# Tuning a minibinder against a bacterial alpha-1,2-fucosyltransferase

The surface covered by the binder was a largely helical patch of a bacterial alpha-1,2-fucosyltransferase, with aliphatic and aromatic side chains interspersed with charged ones. The binder, a 72-residue miniprotein, met it mainly through its first two helices and the loop between them.

Target sequence: MKQIRGMGEYFDDLNEHMDLVHEFIEKITRKEIIENVRPEALKDCIAIHVRLGDYSPEMRVDILWYVNLVREILSIKPAQQFLIFSDGSDEELRELLALPNVRRAFYGNAYADMYAISRCKWVIASDSTFSAWGAFIGERPILFNKRHFKRVYRNSVPEAVLGDSTRIPDEFKTLL

Starting binder: SSIIRQIIDLAELAEIGDDDEVDDLKEALVEIAKSIDSKKAIEYIESALQNDFSERLKELLEEVLEILEEED

A model of the two together, with the target as the first chain:
């Protein structure tokens, strides 16, 4: 999975030029990507990005954090649907995939997955700019366990870094 | 500014489409570069052309560079 690299403060400049950035994104998103993703079907799903692949164990977010977060959300809204985007195996994701209303997604390539994330209700992220870009493109609320870069938004879009806590912040609860 | 770099990386990731789409993207990227800092955008694009990008993205960047350099 190709990572957008380099600039730890990247979203600062992007927030000042959001309209131009969003216009460019619309132009680079091929029609067949939109048709395959079917974005209207995703608006009630929560995207979960689990980066495993080339990450060292200390860079990874513990799978149990995602599992416990999903359980907390389901305790509030039992019908909530979740889409898992990951470079890991089904075996590595087994504890997460065993939960109710959780399914794995793949829309053909990394950009298509990023676009799909942008159309979900909100995003539970990895410590990765990939899911942060997905959220930013759609101006979607985003939850991190940890984030090695500066915050994504400079406006009122909800963004939180929870650490090992799995308690849903109140402003995210109101979005369920 | 990192905007030009990130937009180019997104365009590569998106695997930009046919020639008509490339012309629209060219105009949009020129507008972004002028809105931020044309000189810094030129410097980054010159550096980016050394990367292992797709041929279509390289063609786009070369055309953008030509436009920006003519206006600089």
């Amino acid at each position: 999975m190709k990572q957008i690299r380099g600039m730890g403060e990247y979203f600062d400049d992007l927030n000042e030029h959001m309209d131009l950035v969003h216009e460019f994104i619309e132009k680079i998103t091929r029609k067949e990507i939109i048709e395959n993703v079917r974005p209207e079907a995703l608006k009630d799903c929560i995207a979960i990005h689990v980066r495993l692949g080339d990450y060292s164990p200390e860079m990874r977010v513990d799978i149990l954090w995602y599992v416990n977060l999903v359980r907390e959300i389901l305790s509030i809204k039992p019908a909530q649907q979740f889409l898992i985007f990951s470079d890991g195996s089904d075996e590595e994701l087994r504890e997460l995939l065993a939960l109710p209303n959780v399914r794995r997604a793949f829309y053909g390539n990394a950009y298509a997955d990023m676009y799909a994330i942008s159309r979900c209700k909100w995003v539970i992220a990895s410590d990765s700019t990939f899911s942060a870009w997905g959220a930013f493109i759609g101006e979607r609320p985003i939850l991190f366990n940890k984030r090695h870069f500066k915050r994504v938004y400079r406006n009122s879009v909800p963004e939180a870094v929870l650490g090992d806590s799995t308690r849903i912040p109140d402003e995210f609860k109101t979005l369920l | 500014s990192s905007i030009i770099r990130q937009i180019i990386d997104l365009a590569e990731l998106a695997e930009i489409g046919d020639d008509d789409e490339v012309d629209d993207l060219k105009e949009a990227l020129v507008e972004i570069a002028k809105s931020i800092d044309s000189k810094k955008a030129i410097e980054y694009i010159e550096s980016a052309l050394q990367n292992d990008f797709s041929e279509r993205l390289k063609e786009l960047l070369e055309e953008v560079l030509e436009i920006l350099e003519e206006e600089d």

All structures and binding outcomes here came from computed predictions of the interface, and none was measured. In each round, a script made substitutions in the baseline, the best binder so far, and they were carried forward only if the prediction improved.

## Round 1: L13I + L29I

L13I + L29I left predicted affinity about level. Binder position 13, in helix 1, still rested on target Y111, and position 29, in helix 2, on target F24, suggesting that either isomer could supply the hydrophobic contact. Elsewhere, binder L10 gained target F24, while binder I7, E15 and E31 lost, respectively, contact with target V21, a salt bridge to R30 and contact with L20.

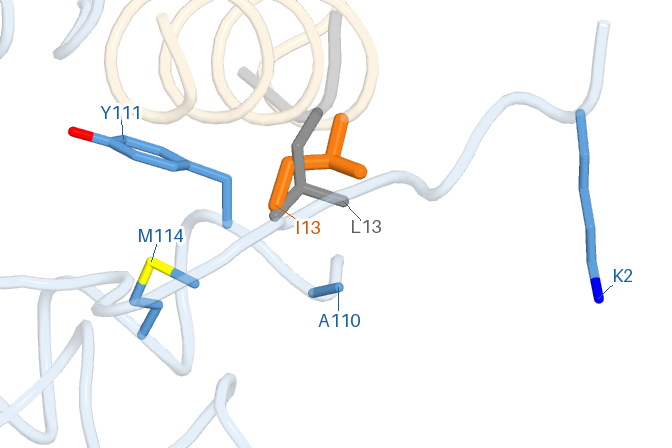
L13I beside target K2, A110, Y111 and M114, with the old side chain gray, the new one orange and target residues blue. The close-ups each come from a single predicted structure, whose polar contacts are dashed; the description keeps to bonds found in a majority of the models.

## Round 2: A11G

With A11G, computed binding went down sharply. The methyl group of binder A11, in helix 1, had lain against target F24, and the variant could not be placed reliably. Glycine removes that methyl and makes a helix more flexible, so lost packing and a looser helix were both plausible causes.

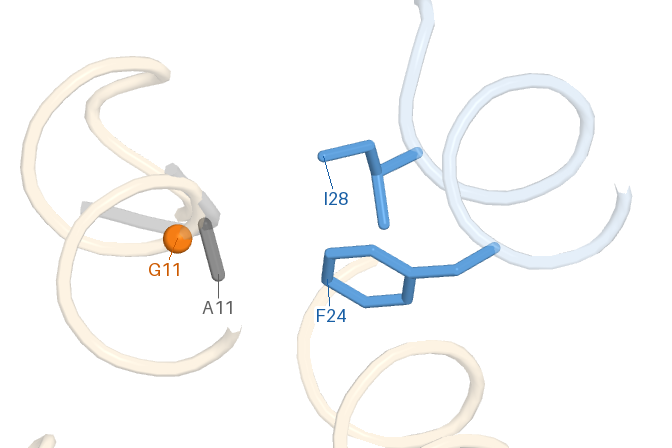
A11G near target F24 and I28.

## Round 3: D9N + D24N

Predicted affinity fell after D9N + D24N. Binder D9, in helix 1, had only grazed target I4 and R5, while binder D24, in helix 2, lay against target K27. Each substitution removed a negative charge near a positive one, which might have mattered, but the uncertain binding mode left this unresolved.

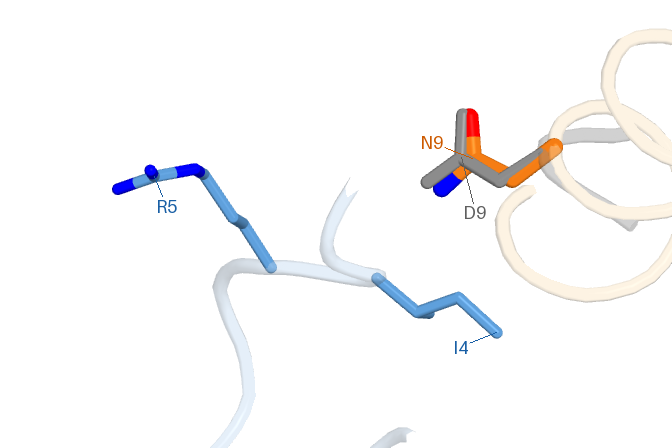
D9N near target I4 and R5, with the variant overlaid on the earlier pose.

## Round 4: I3F + D9Y

I3F + D9Y lowered computed binding. Binder I3, early in helix 1, had nestled against target L14 and H17, whereas binder D9 was peripheral. No dependable pose emerged. An aromatic ring may have been too bulky at either position.

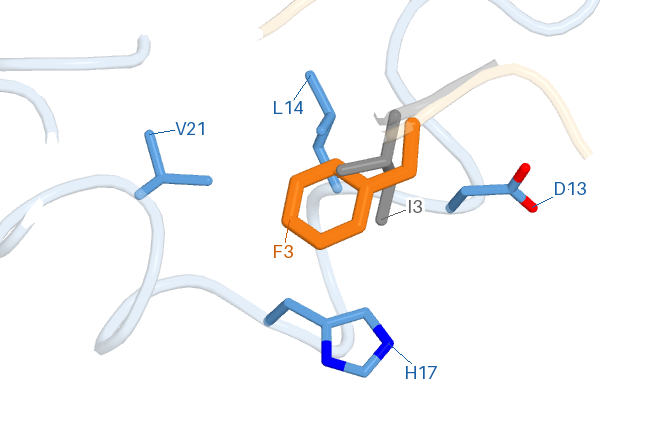
I3F near target D13, L14, H17 and V21.

## Round 5: E15Y + L25F

For E15Y + L25F, predicted affinity fell. Binder E15, in the loop, had held target R30 through a backbone hydrogen bond and a salt bridge, and binder L25, in helix 2, had fitted against target F24, K27 and I28. Tyrosine cannot form that salt bridge, and phenylalanine may have crowded the leucine's site, though the model gave no trustworthy placement to confirm either idea.

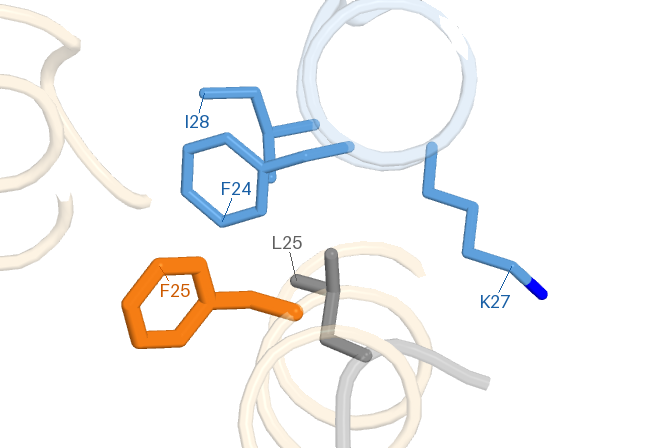
L25F near target F24, K27 and I28.

## Round 6: S1E + I36T

S1E + I36T brought a steep fall in predicted affinity. Binder S1, at the N-terminus, had hydrogen-bonded to target D13, and binder I36, in helix 2, had leaned on target H17. The variant's position was uncertain. Glutamate could have repelled the aspartate, and threonine offered the histidine less nonpolar surface.

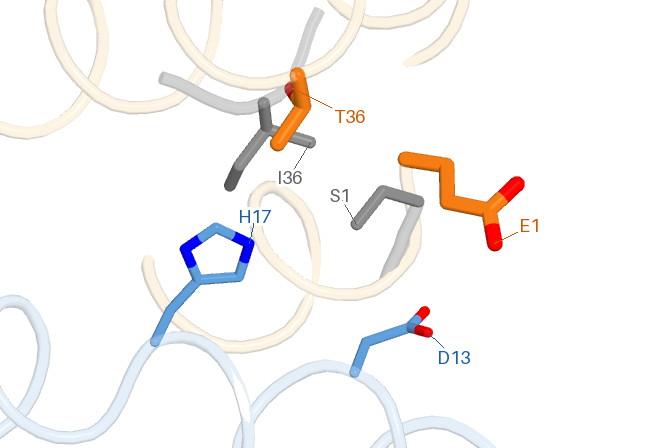
S1E + I36T with target D13 and H17.

## Round 7: D9E + L13R

Computed binding went down with D9E + L13R. The first substitution lengthened a peripheral acid, and the second put a charge where binder L13 had met the ring of target Y111. Arginine may have suited that hydrophobic contact poorly, but with two changes and no reliable pose, the cause stayed open.

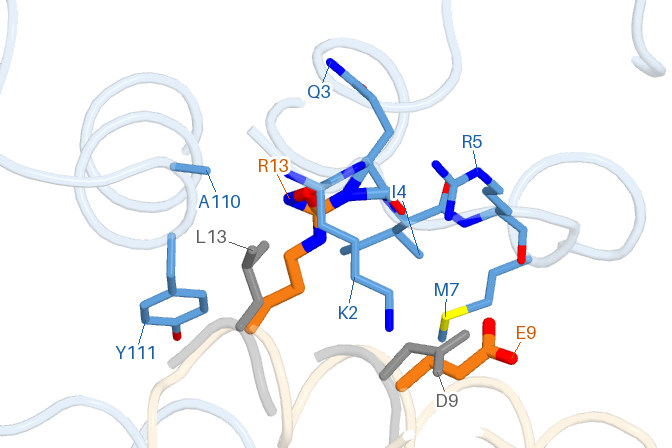
D9E + L13R near target K2, I4, R5, M7 and Y111.

## Round 8: I7L + E12K

After I7L + E12K, both in helix 1, predicted affinity fell. Binder I7 had sat against target V21 and F24, and binder E12 had brushed target K2. The model could not settle on a placement. Leucine's different branching might have fitted less well, or the new lysine might have repelled the target's.

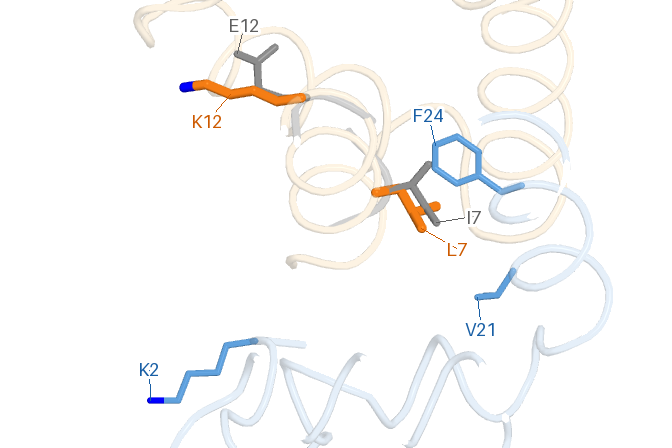
I7L + E12K with target K2, V21 and F24.

## Round 9: I3A + A14P

I3A + A14P sent computed binding far down. Binder I3 had covered target L14 and H17, while binder A14, at the end of helix 1, had touched target I28 and Y111 and made a backbone hydrogen bond to R30. No convincing pose remained. Alanine removed most of one hydrophobic side chain, and proline may have distorted the backbone around the other site.

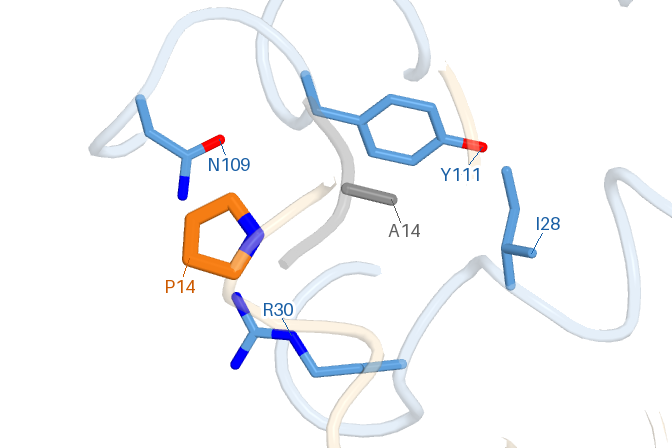
A14P near target I28, R30, N109 and Y111, with the variant overlaid on the earlier pose.

## Round 10: I7M

I7M raised predicted affinity and became the baseline. Methionine kept the isoleucine's contacts with target V21 and F24 and also reached target W133. Binder L10 picked up target I25, although binder Q6 lost a hydrogen bond to W133 in this model. A long, unbranched side chain probably adapted better to this hydrophobic surface.

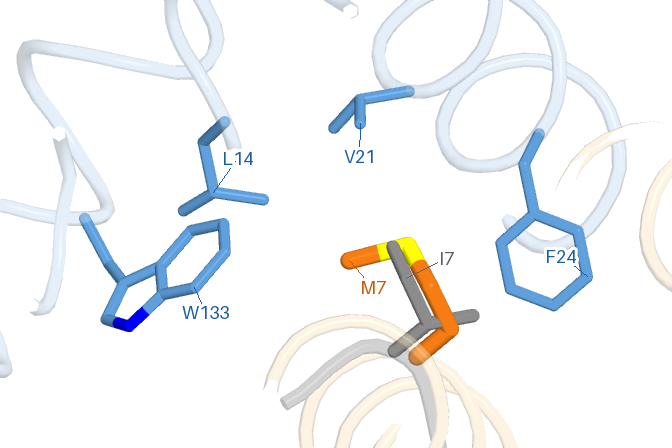
I7M among target L14, V21, F24 and W133.

## Round 11: E12D + S35A

With E12D + S35A, computed binding went up, and both were kept. Binder position 12 gave up its faint contact with target K2, and position 35, in helix 2, still only skimmed target H17 and L20. These contacts did not explain the gain. Alanine favors helices more than serine does, so a steadier helix 2 was one possibility.

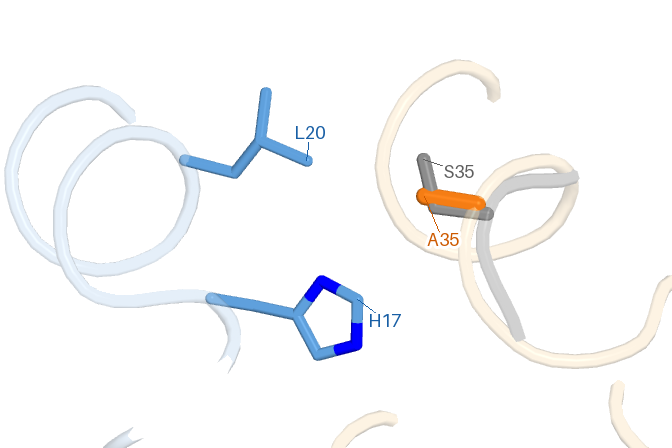
S35A near target H17 and L20.

## Round 12: D9E + L13M

Predicted affinity fell heavily with D9E + L13M. Binder position 9 went from no stable contact to grazing target M7, and methionine at binder position 13 kept target Y111 while adding I4 and M114. However, binder L10 lost target I25, and binder E31 lost target L20. The added reach may have come at the expense of the fit elsewhere, though D9E, also present in round 7, could have been responsible.

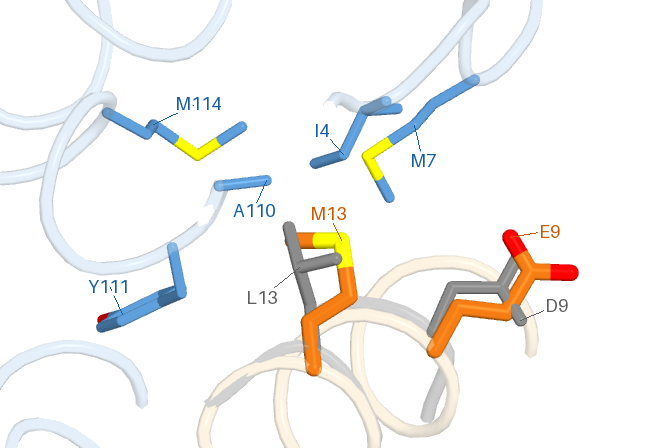
D9E + L13M near target I4, M7, A110, Y111 and M114.

## Round 13: Q6K + I36V

Q6K + I36V increased computed binding and formed the next baseline. In the previous baseline's model, binder Q6 in helix 1 had hydrogen-bonded to target W133 and the backbone of target Y10. Lysine gave up the first bond but kept the second, still lay along W133, and added contact with target L14 and a salt bridge to target D13. Binder S2 also gained a hydrogen bond to D13, while binder V36 preserved the contact with target H17.

Lysine's nonpolar stem and charged tip seemed well matched to this mixed site, although its contribution was not separated from the valine's.

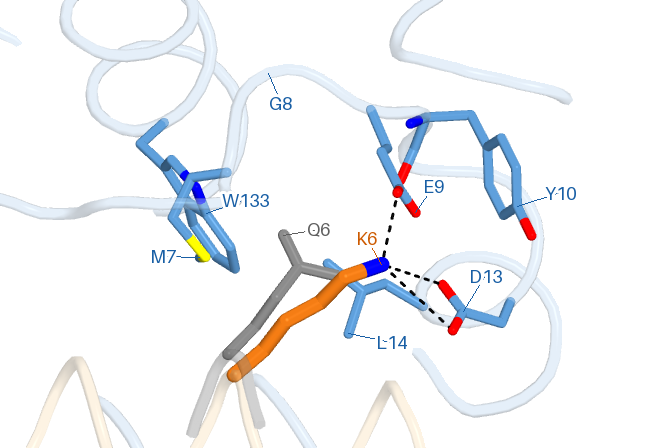
Q6K with target Y10, D13, L14 and W133.

## Round 14: I16P + F53Y

A large drop in predicted affinity followed I16P + F53Y. Binder I16, in the loop, had rested on target I28, whereas proline lost that contact and only brushed target R30. Binder position 53, in another loop, had no lasting target contact before or after. The visible loss pointed to the proline, but an effect of tyrosine on the fold could not be excluded.

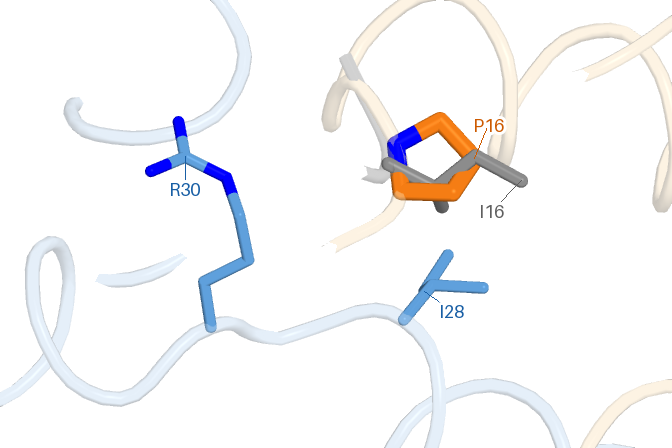
I16P near target I28 and R30.

## Round 15: I3L + I32V

Computed binding went down for I3L + I32V. Leucine at binder position 3 kept target L14 and H17 and traded packing against D13 for a backbone hydrogen bond. In helix 2, the shorter valine at position 32 kept target L20 but no longer reached F24. Binder E31 and V36 also lost target L20 and H17, respectively, suggesting that helix 2 sat less snugly.

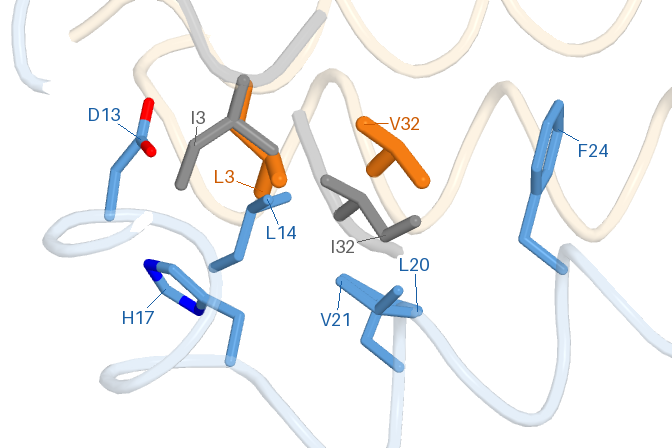
I3L + I32V with target D13, L14, H17, L20, V21 and F24.

## Round 16: D24W

D24W made predicted affinity fall steeply. Binder D24 had only lightly touched target K27 in this baseline, yet the variant had no credible placement. The large indole ring may have lacked room at this edge, or the loss of the charge may have mattered.

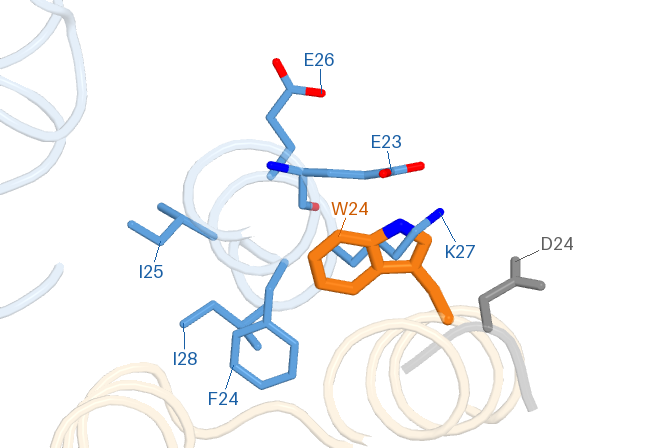
D24W near target E23, F24, K27 and I28, with the variant overlaid on the earlier pose.

## Round 17: D24N

D24N left computed binding essentially unchanged and was not kept. Asparagine grazed target K27 as aspartate had. The charge therefore seemed dispensable, making bulk the likelier problem in round 16. It also cast suspicion on D9N in round 3, although the baseline had changed since then.

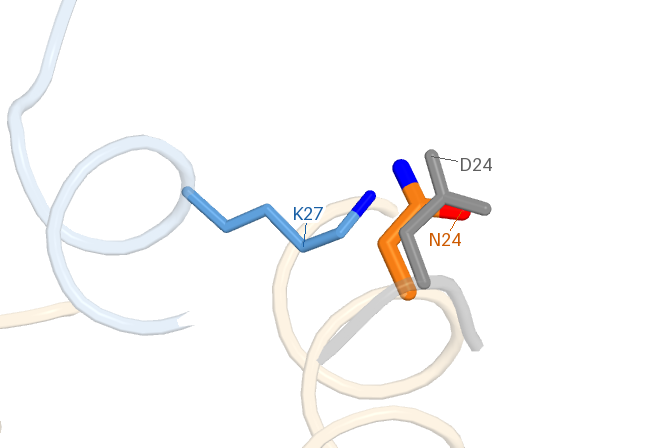
D24N beside target K27.

## The final design

The best design came from round 13 and carried Q6K + I7M + E12D + S35A + I36V. Its predicted affinity was far above that of the start, and its interface was modelled with confidence.

Final binder: SSIIRKMIDLADLAEIGDDDEVDDLKEALVEIAKAVDSKKAIEYIESALQNDFSERLKELLEEVLEILEEED

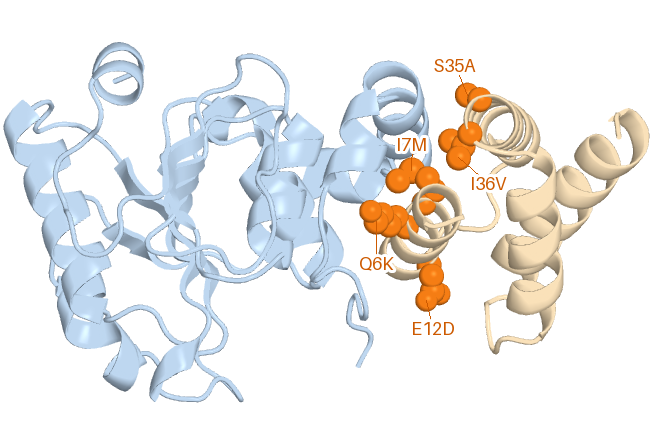
The final complex, with the target pale blue, the binder pale orange and side chains that differ from the start as orange spheres.

## What this target wants from a binder

The predictions favored close hydrophobic packing around target F24, supplied by binder M7, A11, L25, L29 and I32. Methionine at position 7 and alanine at 11 had the clearest support, since each was tested by a single substitution. Binder I3 and V36 covered target H17, L10 met target I25 and W133, L13 met target Y111, and A14 and I16 met target I28.

At the polar edges, the favored design had binder K6 and S2 facing target D13, and the backbone of binder A14 and E15 bonded to target R30. Binder position 24 accepted a small polar residue, charged or neutral.

The predictions argued against glycine at binder position 11 and tryptophan at 24. With less certainty, because these came in pairs, they disfavored proline at 14 or 16, an acid at 1, aromatics at 3, 15 or 25, arginine or methionine at 13, a shorter side chain at 32, and replacing D9.